# Mutations in a minibinder against SecB

A phenylalanine on a helix of preprotein translocase subunit SecB, from a Candidatus Bathyarchaeota archaeon, marked this binding site, forming a hydrophobic patch with its neighbours. The starting 64-residue minibinder covered that patch, reached a basic stretch nearby and paired with one of the target's strands. All structures and binding effects described here came from computation, and none was measured.

Target sequence: MISDEVRVDVKLFNLAGALTSEIQRDNLEPTFDVNVKLEEIEREVDEAAFKFTIVMETKPSVVRFDVNGVAEIYGKSEDIDKLLEVDPETKVPYLLKRIYQRIFVSIFLLSGVMNVPHPPPDLLFLSIKKAKEEKTEKTDEKV

Starting binder: SMKERFMKFLEANIKVLEKNKLDPELARETKELLAGLKAGKNLVVKVEEDKKGLKKIIFEAEDN

Here is the predicted structure of the unmutated complex.
């Protein structure tokens, strides 16, 4: 278990959605591409702050979500460092997973207002190994 | 109904939160929200703004 003494408060500058398609289809099941920027803006012995930008865009193009804000982290320096590590199974920083889970309800509600798809709750927990296995053993990537 | 869809969504979110065990406080908060909605309370969305203009979005179940 990652330390339960670390608290993350997520605060937003911007939470926005925009339609990106001229054509809508009732049976679309788009996938979400995520682009993230994390920037440390403060670091103390028992706290840190990270500015984040999260852009989620669908393929095929239907909707784009833009989220900008600050993650405020409280806890021992060693526990904060563990949160900044990358999960080797998913290749995603643990901090990003915490941020996503705290903004996800807001994205769900916004998508409902816009009548567009929402990202899945487990978007950042999908392992690279599982994705490779689903693609196939047959194609056995040209490595 | 939208309320039923939202509650099913919260149930799914709780499963992800518990499976991954990254944020037990959020899992607890989400369970409390769901329990309140199942008990017939209303969803209230609040926005708190700090001195820097940063906004925290809060989801609560409140009596009508």
């Amino acid at each position: 278990m990652i330390s339960d003494e670390v608290r993350v408060d997520v605060k937003l500058f911007n939470l926005a959605g925009a339609l990106t398609s001229e054509i809508q289809r009732d049976n679309l099941e788009p996938t979400f591409d995520v682009n993230v920027k994390l920037e440390e803006i403060e670091r103390e012995v028992d706290e840190a702050a990270f500015k984040f930008t999260i852009v989620m865009e669908t393929k095929p193009s239907v909707v784009r979500f833009d989220v900008n804000g600050v993650a405020e982290i409280y806890g021992k320096s060693e526990d904060i460092d563990k949160l900044l590590e990358v999960d080797p199974e998913t290749k995603v920083p643990y901090l990003l997973k915490r941020i996503y889970q705290r903004i996800f309800v807001s994205i769900f509600l916004l998508s409902g207002v816009m009548n567009v798809p929402h990202p899945p709750p487990d978007l950042l927990f999908l392992s690279i190994k599982k994705a490779k296995e689903e693609k196939t053993e047959k194609t056995d990537e040209k490595v | 109904s939208m309320k039923e869809r939202f509650m099913k969504f919260l149930e799914a979110n709780i499963k992800v939160l518990e499976k991954n065990k990254l944020d037990p406080e959020l899992a607890r908060e989400t369970k409390e929200l769901l329990a309140g909605l199942k008990a017939g309370k209303n969803l209230v969305v609040k926005v708190e703004e700090d001195k820097k203009g940063l906004k925290k979005i809060i989801f609560e179940a409140e009596d009508n």

## L17P

The L17P design was predicted to bind less avidly than the starting binder, which remained the running best. Leu17, in the binder's first helix, had rested against target Gln101. The mutant could not be placed reliably on the target, perhaps because proline, lacking a backbone NH, disrupted the helix.

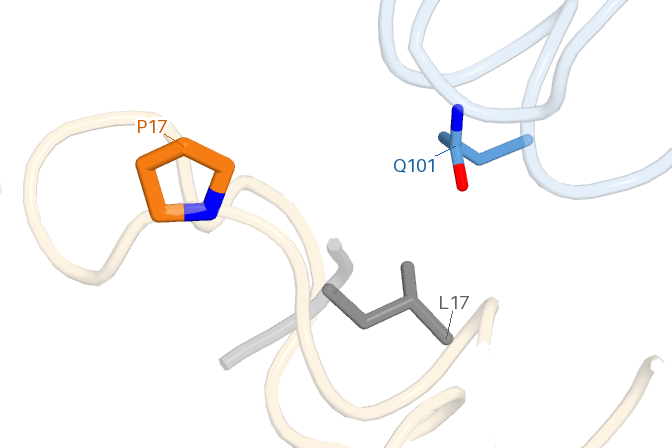
L17P overlaid on the earlier pose near target Gln101, with the old side chain gray, the new one orange and the target blue. Here and below, any dashes link polar atoms that lie close in one sampled model; the text follows the consensus of the predictions, so the two can differ.

## N13Q

N13Q seemed to help predicted binding and was carried forward. Asn13, in the first helix, had touched target Phe104. Glutamine kept that contact and added hydrogen bonds to the backbone and side chain of target Gln101. Its extra methylene probably brought the amide within reach of these partners.

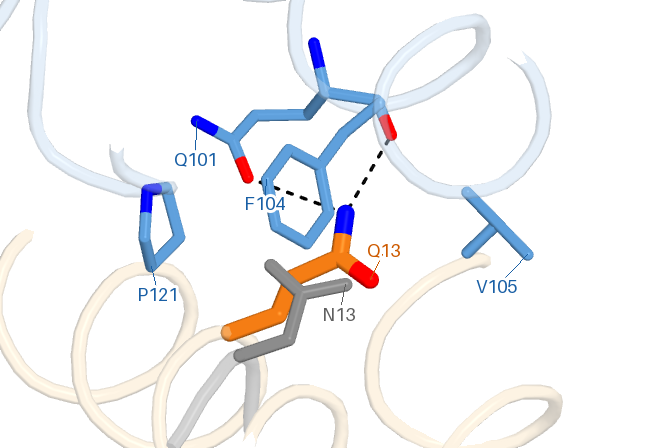
N13Q with target Gln101, Phe104, Val105 and Pro121.

## L22Q

With L22Q, the binder was modelled to hold the target more loosely, so leucine stayed. From the loop between the binder's helices, Leu22 had lain against target Lys97, Arg98 and Phe125. Glutamine preserved a backbone hydrogen bond to Arg98 but packed only against Lys97, suggesting that a polar amide suited this spot poorly.

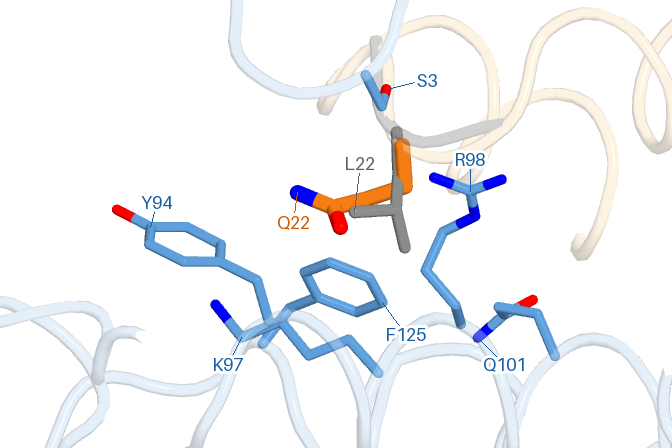
L22Q among target Tyr94, Lys97, Arg98 and Phe125.

## L26Y

L26Y was expected to leave the binder less able to bind, and was dropped. Leu26, in the second helix, had sat against target Gln101 and Arg102. Tyrosine retained both contacts and added a hydrogen bond to the Gln101 backbone, so the contacts did not explain the loss. The larger ring may have been hard to accommodate.

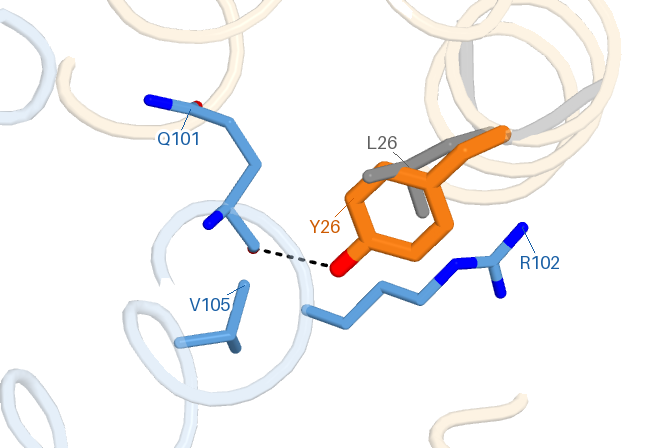
L26Y beside target Gln101, Arg102 and Val105.

## K55M

The computed interaction of the K55M design kept about the strength of the running best, which stayed unchanged. Lys55, in the binder's second strand, made a backbone-to-backbone hydrogen bond with target Leu12. Methionine kept this bond and also packed against Leu12, to no evident benefit.

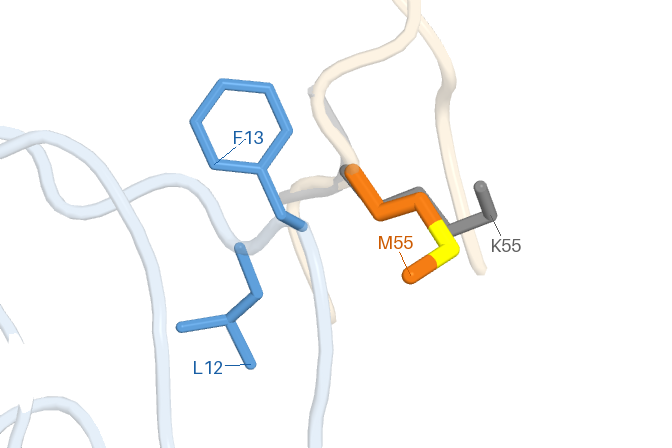
K55M next to target Leu12 and Phe13.

## T30L and K55M

The design combining T30L and K55M was predicted to bind more avidly, and both mutations were carried forward. Thr30, in the second helix, had made no lasting target contact, whereas leucine grazed target Val105. Met55 again lay against target Leu12. Elsewhere, binder Leu43 gained contact with target Leu109, and binder Lys56 lost its salt bridge to target Asp9.

Since K55M alone had been neutral, T30L was the likelier cause. Leucine favors helices more than threonine does and may have steadied the binder's fold.

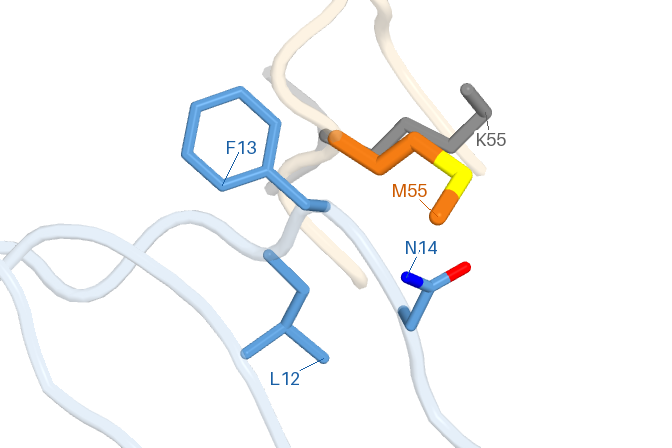
K55M, one of the paired mutations, with target Leu12, Phe13 and Asn14.

## E32K

E32K seemed not to matter for predicted binding and was not kept. Neither residue at this second-helix position engaged the target consistently. Contacts appeared elsewhere, including a salt bridge from binder Glu29 to target Arg102, but brought no net advantage.

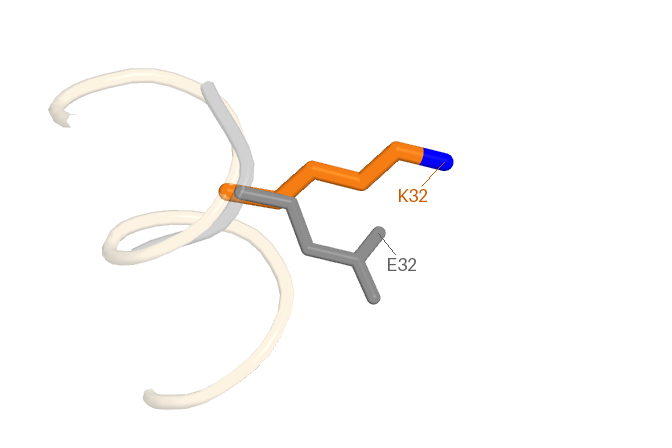
E32K, with no target residue near enough to show.

## M55K

On reverting position 55 with M55K, the binder was modelled to bind much like the running best, so Met55 remained. Lysine gave up the packing against target Leu12 but kept the backbone hydrogen bond, and binder Lys56 regained its salt bridge to target Asp9. This supported T30L as the source of the earlier gain.

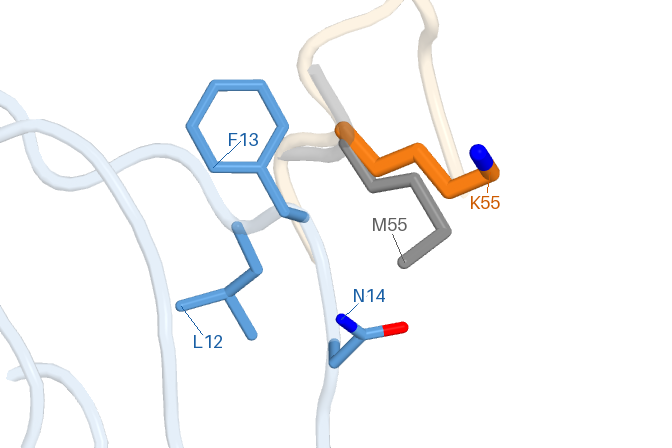
M55K alongside target Leu12, Phe13 and Asn14.

## L22V

L22V was expected to make the binder less able to bind, and was set aside. Valine still touched target Arg98 and Phe125 and made a backbone hydrogen bond to Arg98, but lost leucine's contact with target Lys97. Hydrophobicity alone was apparently insufficient in this loop, where reach and shape also seemed to count.

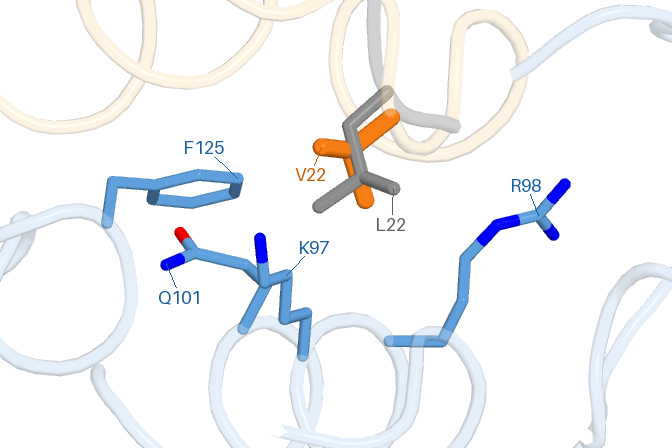
L22V with target Lys97, Arg98, Gln101 and Phe125.

## F6Y

The computed interaction of the F6Y design lost a great deal of strength, and phenylalanine was retained. From the first helix, Phe6 had nestled against target Val105, Phe108 and Leu109. Tyrosine lost the Leu109 contact. Its hydroxyl was probably costly to bury in so nonpolar a patch and may have displaced the ring.

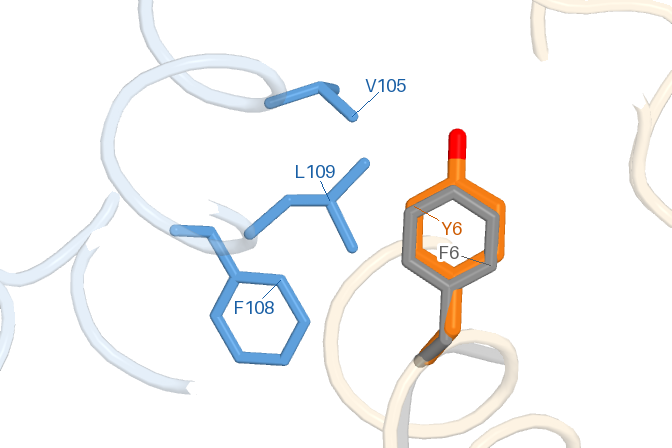
F6Y against target Val105, Phe108 and Leu109.

## N20H

The N20H design was predicted to bind about as well as the running best and was not adopted. At the end of the first helix, histidine leaned on target Phe125 as asparagine had, suggesting some latitude here. Binder Met55 lost its packing against target Leu12 without apparent cost.

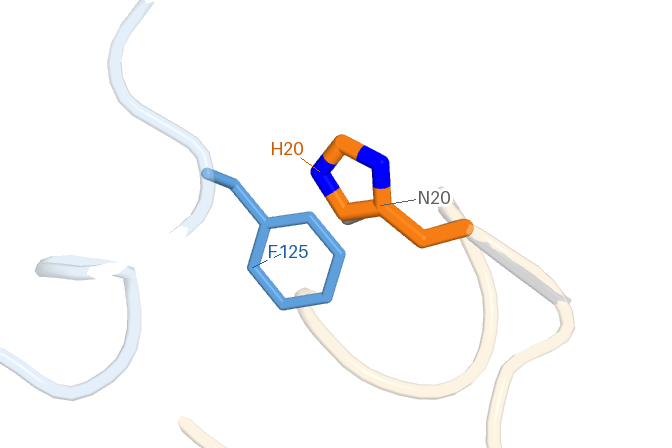
N20H beside target Phe125.

## L54D

L54D seemed to hurt predicted binding severely and was discarded. Leu54, in the second strand, had covered target Lys11, Phe13 and Val70. Aspartate kept only Lys11, forming a salt bridge with it, and sat near the like charge of target Glu72. Binder Met55 also lost its packing and backbone hydrogen bond with target Leu12. The new ion pair apparently could not offset lost hydrophobic contact, repulsion and weakened strand pairing.

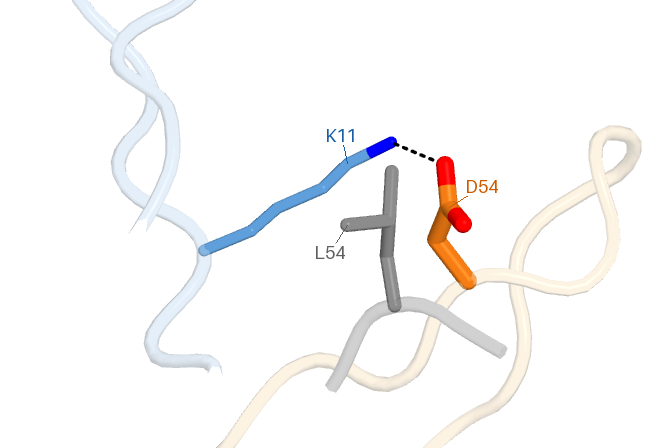
L54D near target Lys11, with the earlier binder overlaid on the new pose.

## V16A and L22S

With V16A and L22S together, the binder was modelled to bind far more loosely, and neither was kept. Val16, in the first helix, had touched target Pro121, Asp122 and Phe125, but alanine held none of them. Ser22 exchanged leucine's packing for hydrogen bonds with target Arg98 and Gln101. Binder Gln13 also lost a hydrogen bond to Gln101 and its contact with target Phe104. Uncovering Phe125 from two positions plausibly contributed, though the mutations' shares could not be separated.

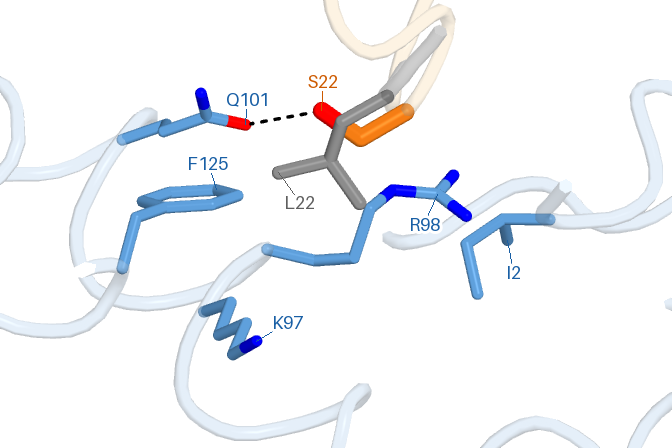
L22S, one of the paired mutations, among target Lys97, Arg98, Gln101 and Phe125.

## L22E

L22E was expected to leave the binder much less able to bind, so Leu22 stayed. Glutamate formed a salt bridge with target Lys97 and touched target Tyr94 and Phe125, but lost the packing against Lys97 and Arg98 and approached target Asp87. Binder Leu43 also parted from target Leu109. Repulsion from Asp87 and the cost of stripping water from a carboxylate may have outweighed the salt bridge.

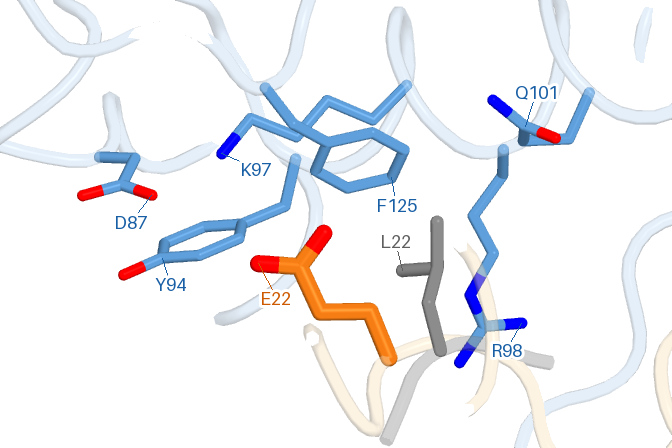
L22E with target Asp87, Tyr94, Lys97, Arg98 and Phe125.

## F9K and V16N

With F9K and V16N, the computed interaction lost strength against the running best, and both were dropped. Phe9, in the first helix, had contacted target Phe108, His118 and Pro121, and lysine kept the first two. Asn16 still touched target Asp122 and Phe125 but traded packing against Pro121 for a hydrogen bond to its backbone. Both mutations put polar groups beside hydrophobic target residues, and either could have been responsible.

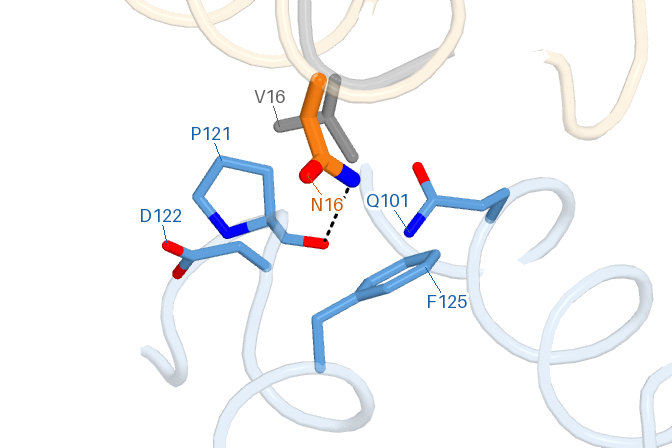
V16N, one of the paired mutations, near target Gln101, Pro121, Asp122 and Phe125.

## F9A

F9A seemed to help predicted binding and joined the running best. Alanine gave up the ring's contacts with target His118 and Pro121, kept Phe108 and picked up Phe104. A methyl group may have let the first helix settle more comfortably against these two target rings.

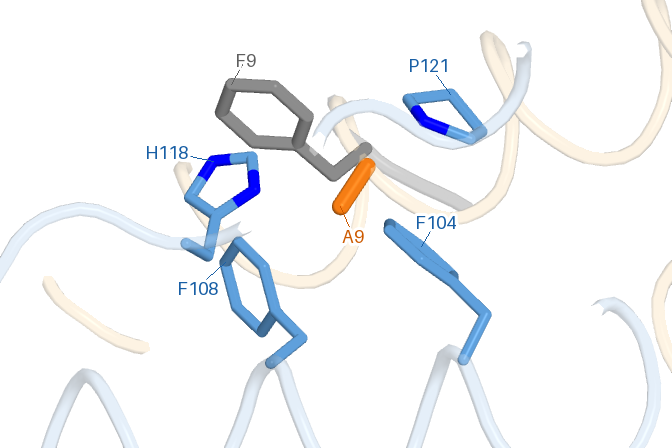
F9A with target Phe104, Phe108, His118 and Pro121.

## F59P

With F59P, the binder was modelled to bind much like the running best, and Phe59 stayed. This second-strand residue had spanned target Val105, Ser106 and Leu109, whereas proline reached only Val105. Other changes may have compensated: binder Val45 met Leu109, binder Lys56 paired with target Asp9, and binder Asp50 no longer lay near the like charge of target Glu72.

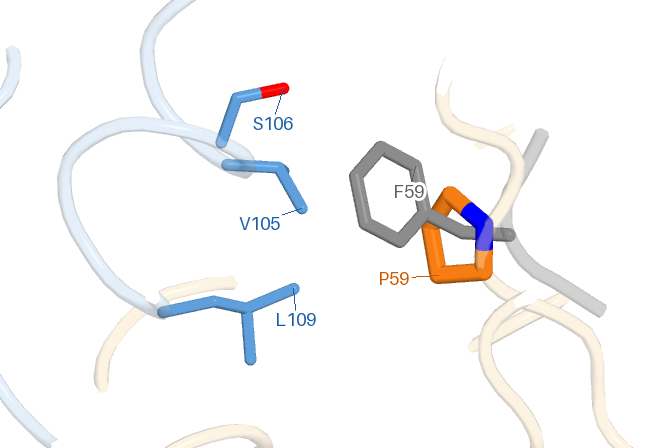
F59P beside target Val105, Ser106 and Leu109.

## F6Y and A9L

Together, F6Y and A9L were expected to leave the binder far less able to bind, and neither was adopted. Tyr6 again lost contact with target Leu109, while Leu9 touched target Phe104 and Phe108 as alanine had. F6Y had been very damaging alone and could account for the result, leaving the effect of A9L unresolved.

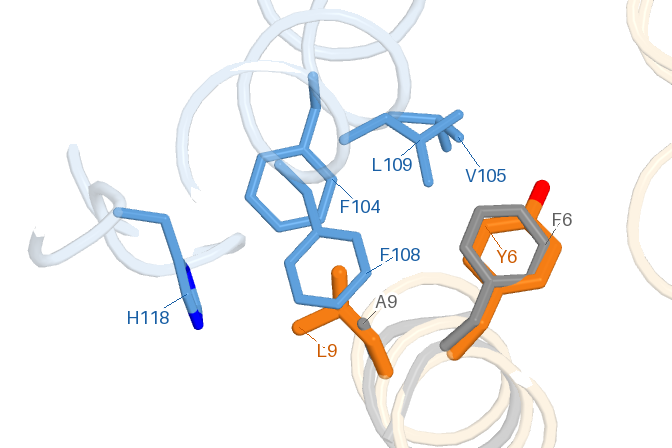
F6Y and A9L with target Phe104, Val105, Phe108, Leu109 and His118.

## F9A, N13Q, T30L and K55M combined

The best design overall carried F9A, N13Q, T30L and K55M. It was predicted to bind far better than the starting binder, and its interface was modelled with confidence.

Final binder: SMKERFMKALEAQIKVLEKNKLDPELARELKELLAGLKAGKNLVVKVEEDKKGLMKIIFEAEDN

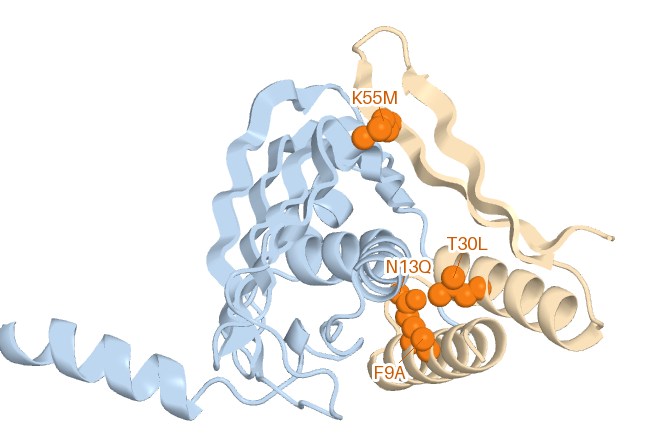
The final complex, with the target pale blue, the binder pale orange and the mutated side chains as orange spheres.

## What the target wanted from a binder

The predictions favored three hydrophobic binder anchors: phenylalanine at 6 against target Val105, Phe108 and Leu109; leucine at 22 against target Lys97, Arg98 and Phe125; and leucine at 54 across target Lys11, Phe13 and Val70. Around these, they favored glutamine at 13 to hydrogen-bond with target Gln101, a small alanine at 9, and leucine at 26 and 30. Val16 looked worth keeping, although it was only changed alongside other mutations. Position 55 paired through its backbone with either side chain, and positions 20, 32 and 59 tolerated the replacements tried.

The predictions disfavored a hydroxyl on the ring at 6, proline in the helix at 17, tyrosine at 26, and shorter or polar side chains at 22. Acidic replacements for Leu22 and Leu54 fared especially badly, even though each formed a salt bridge with a target lysine.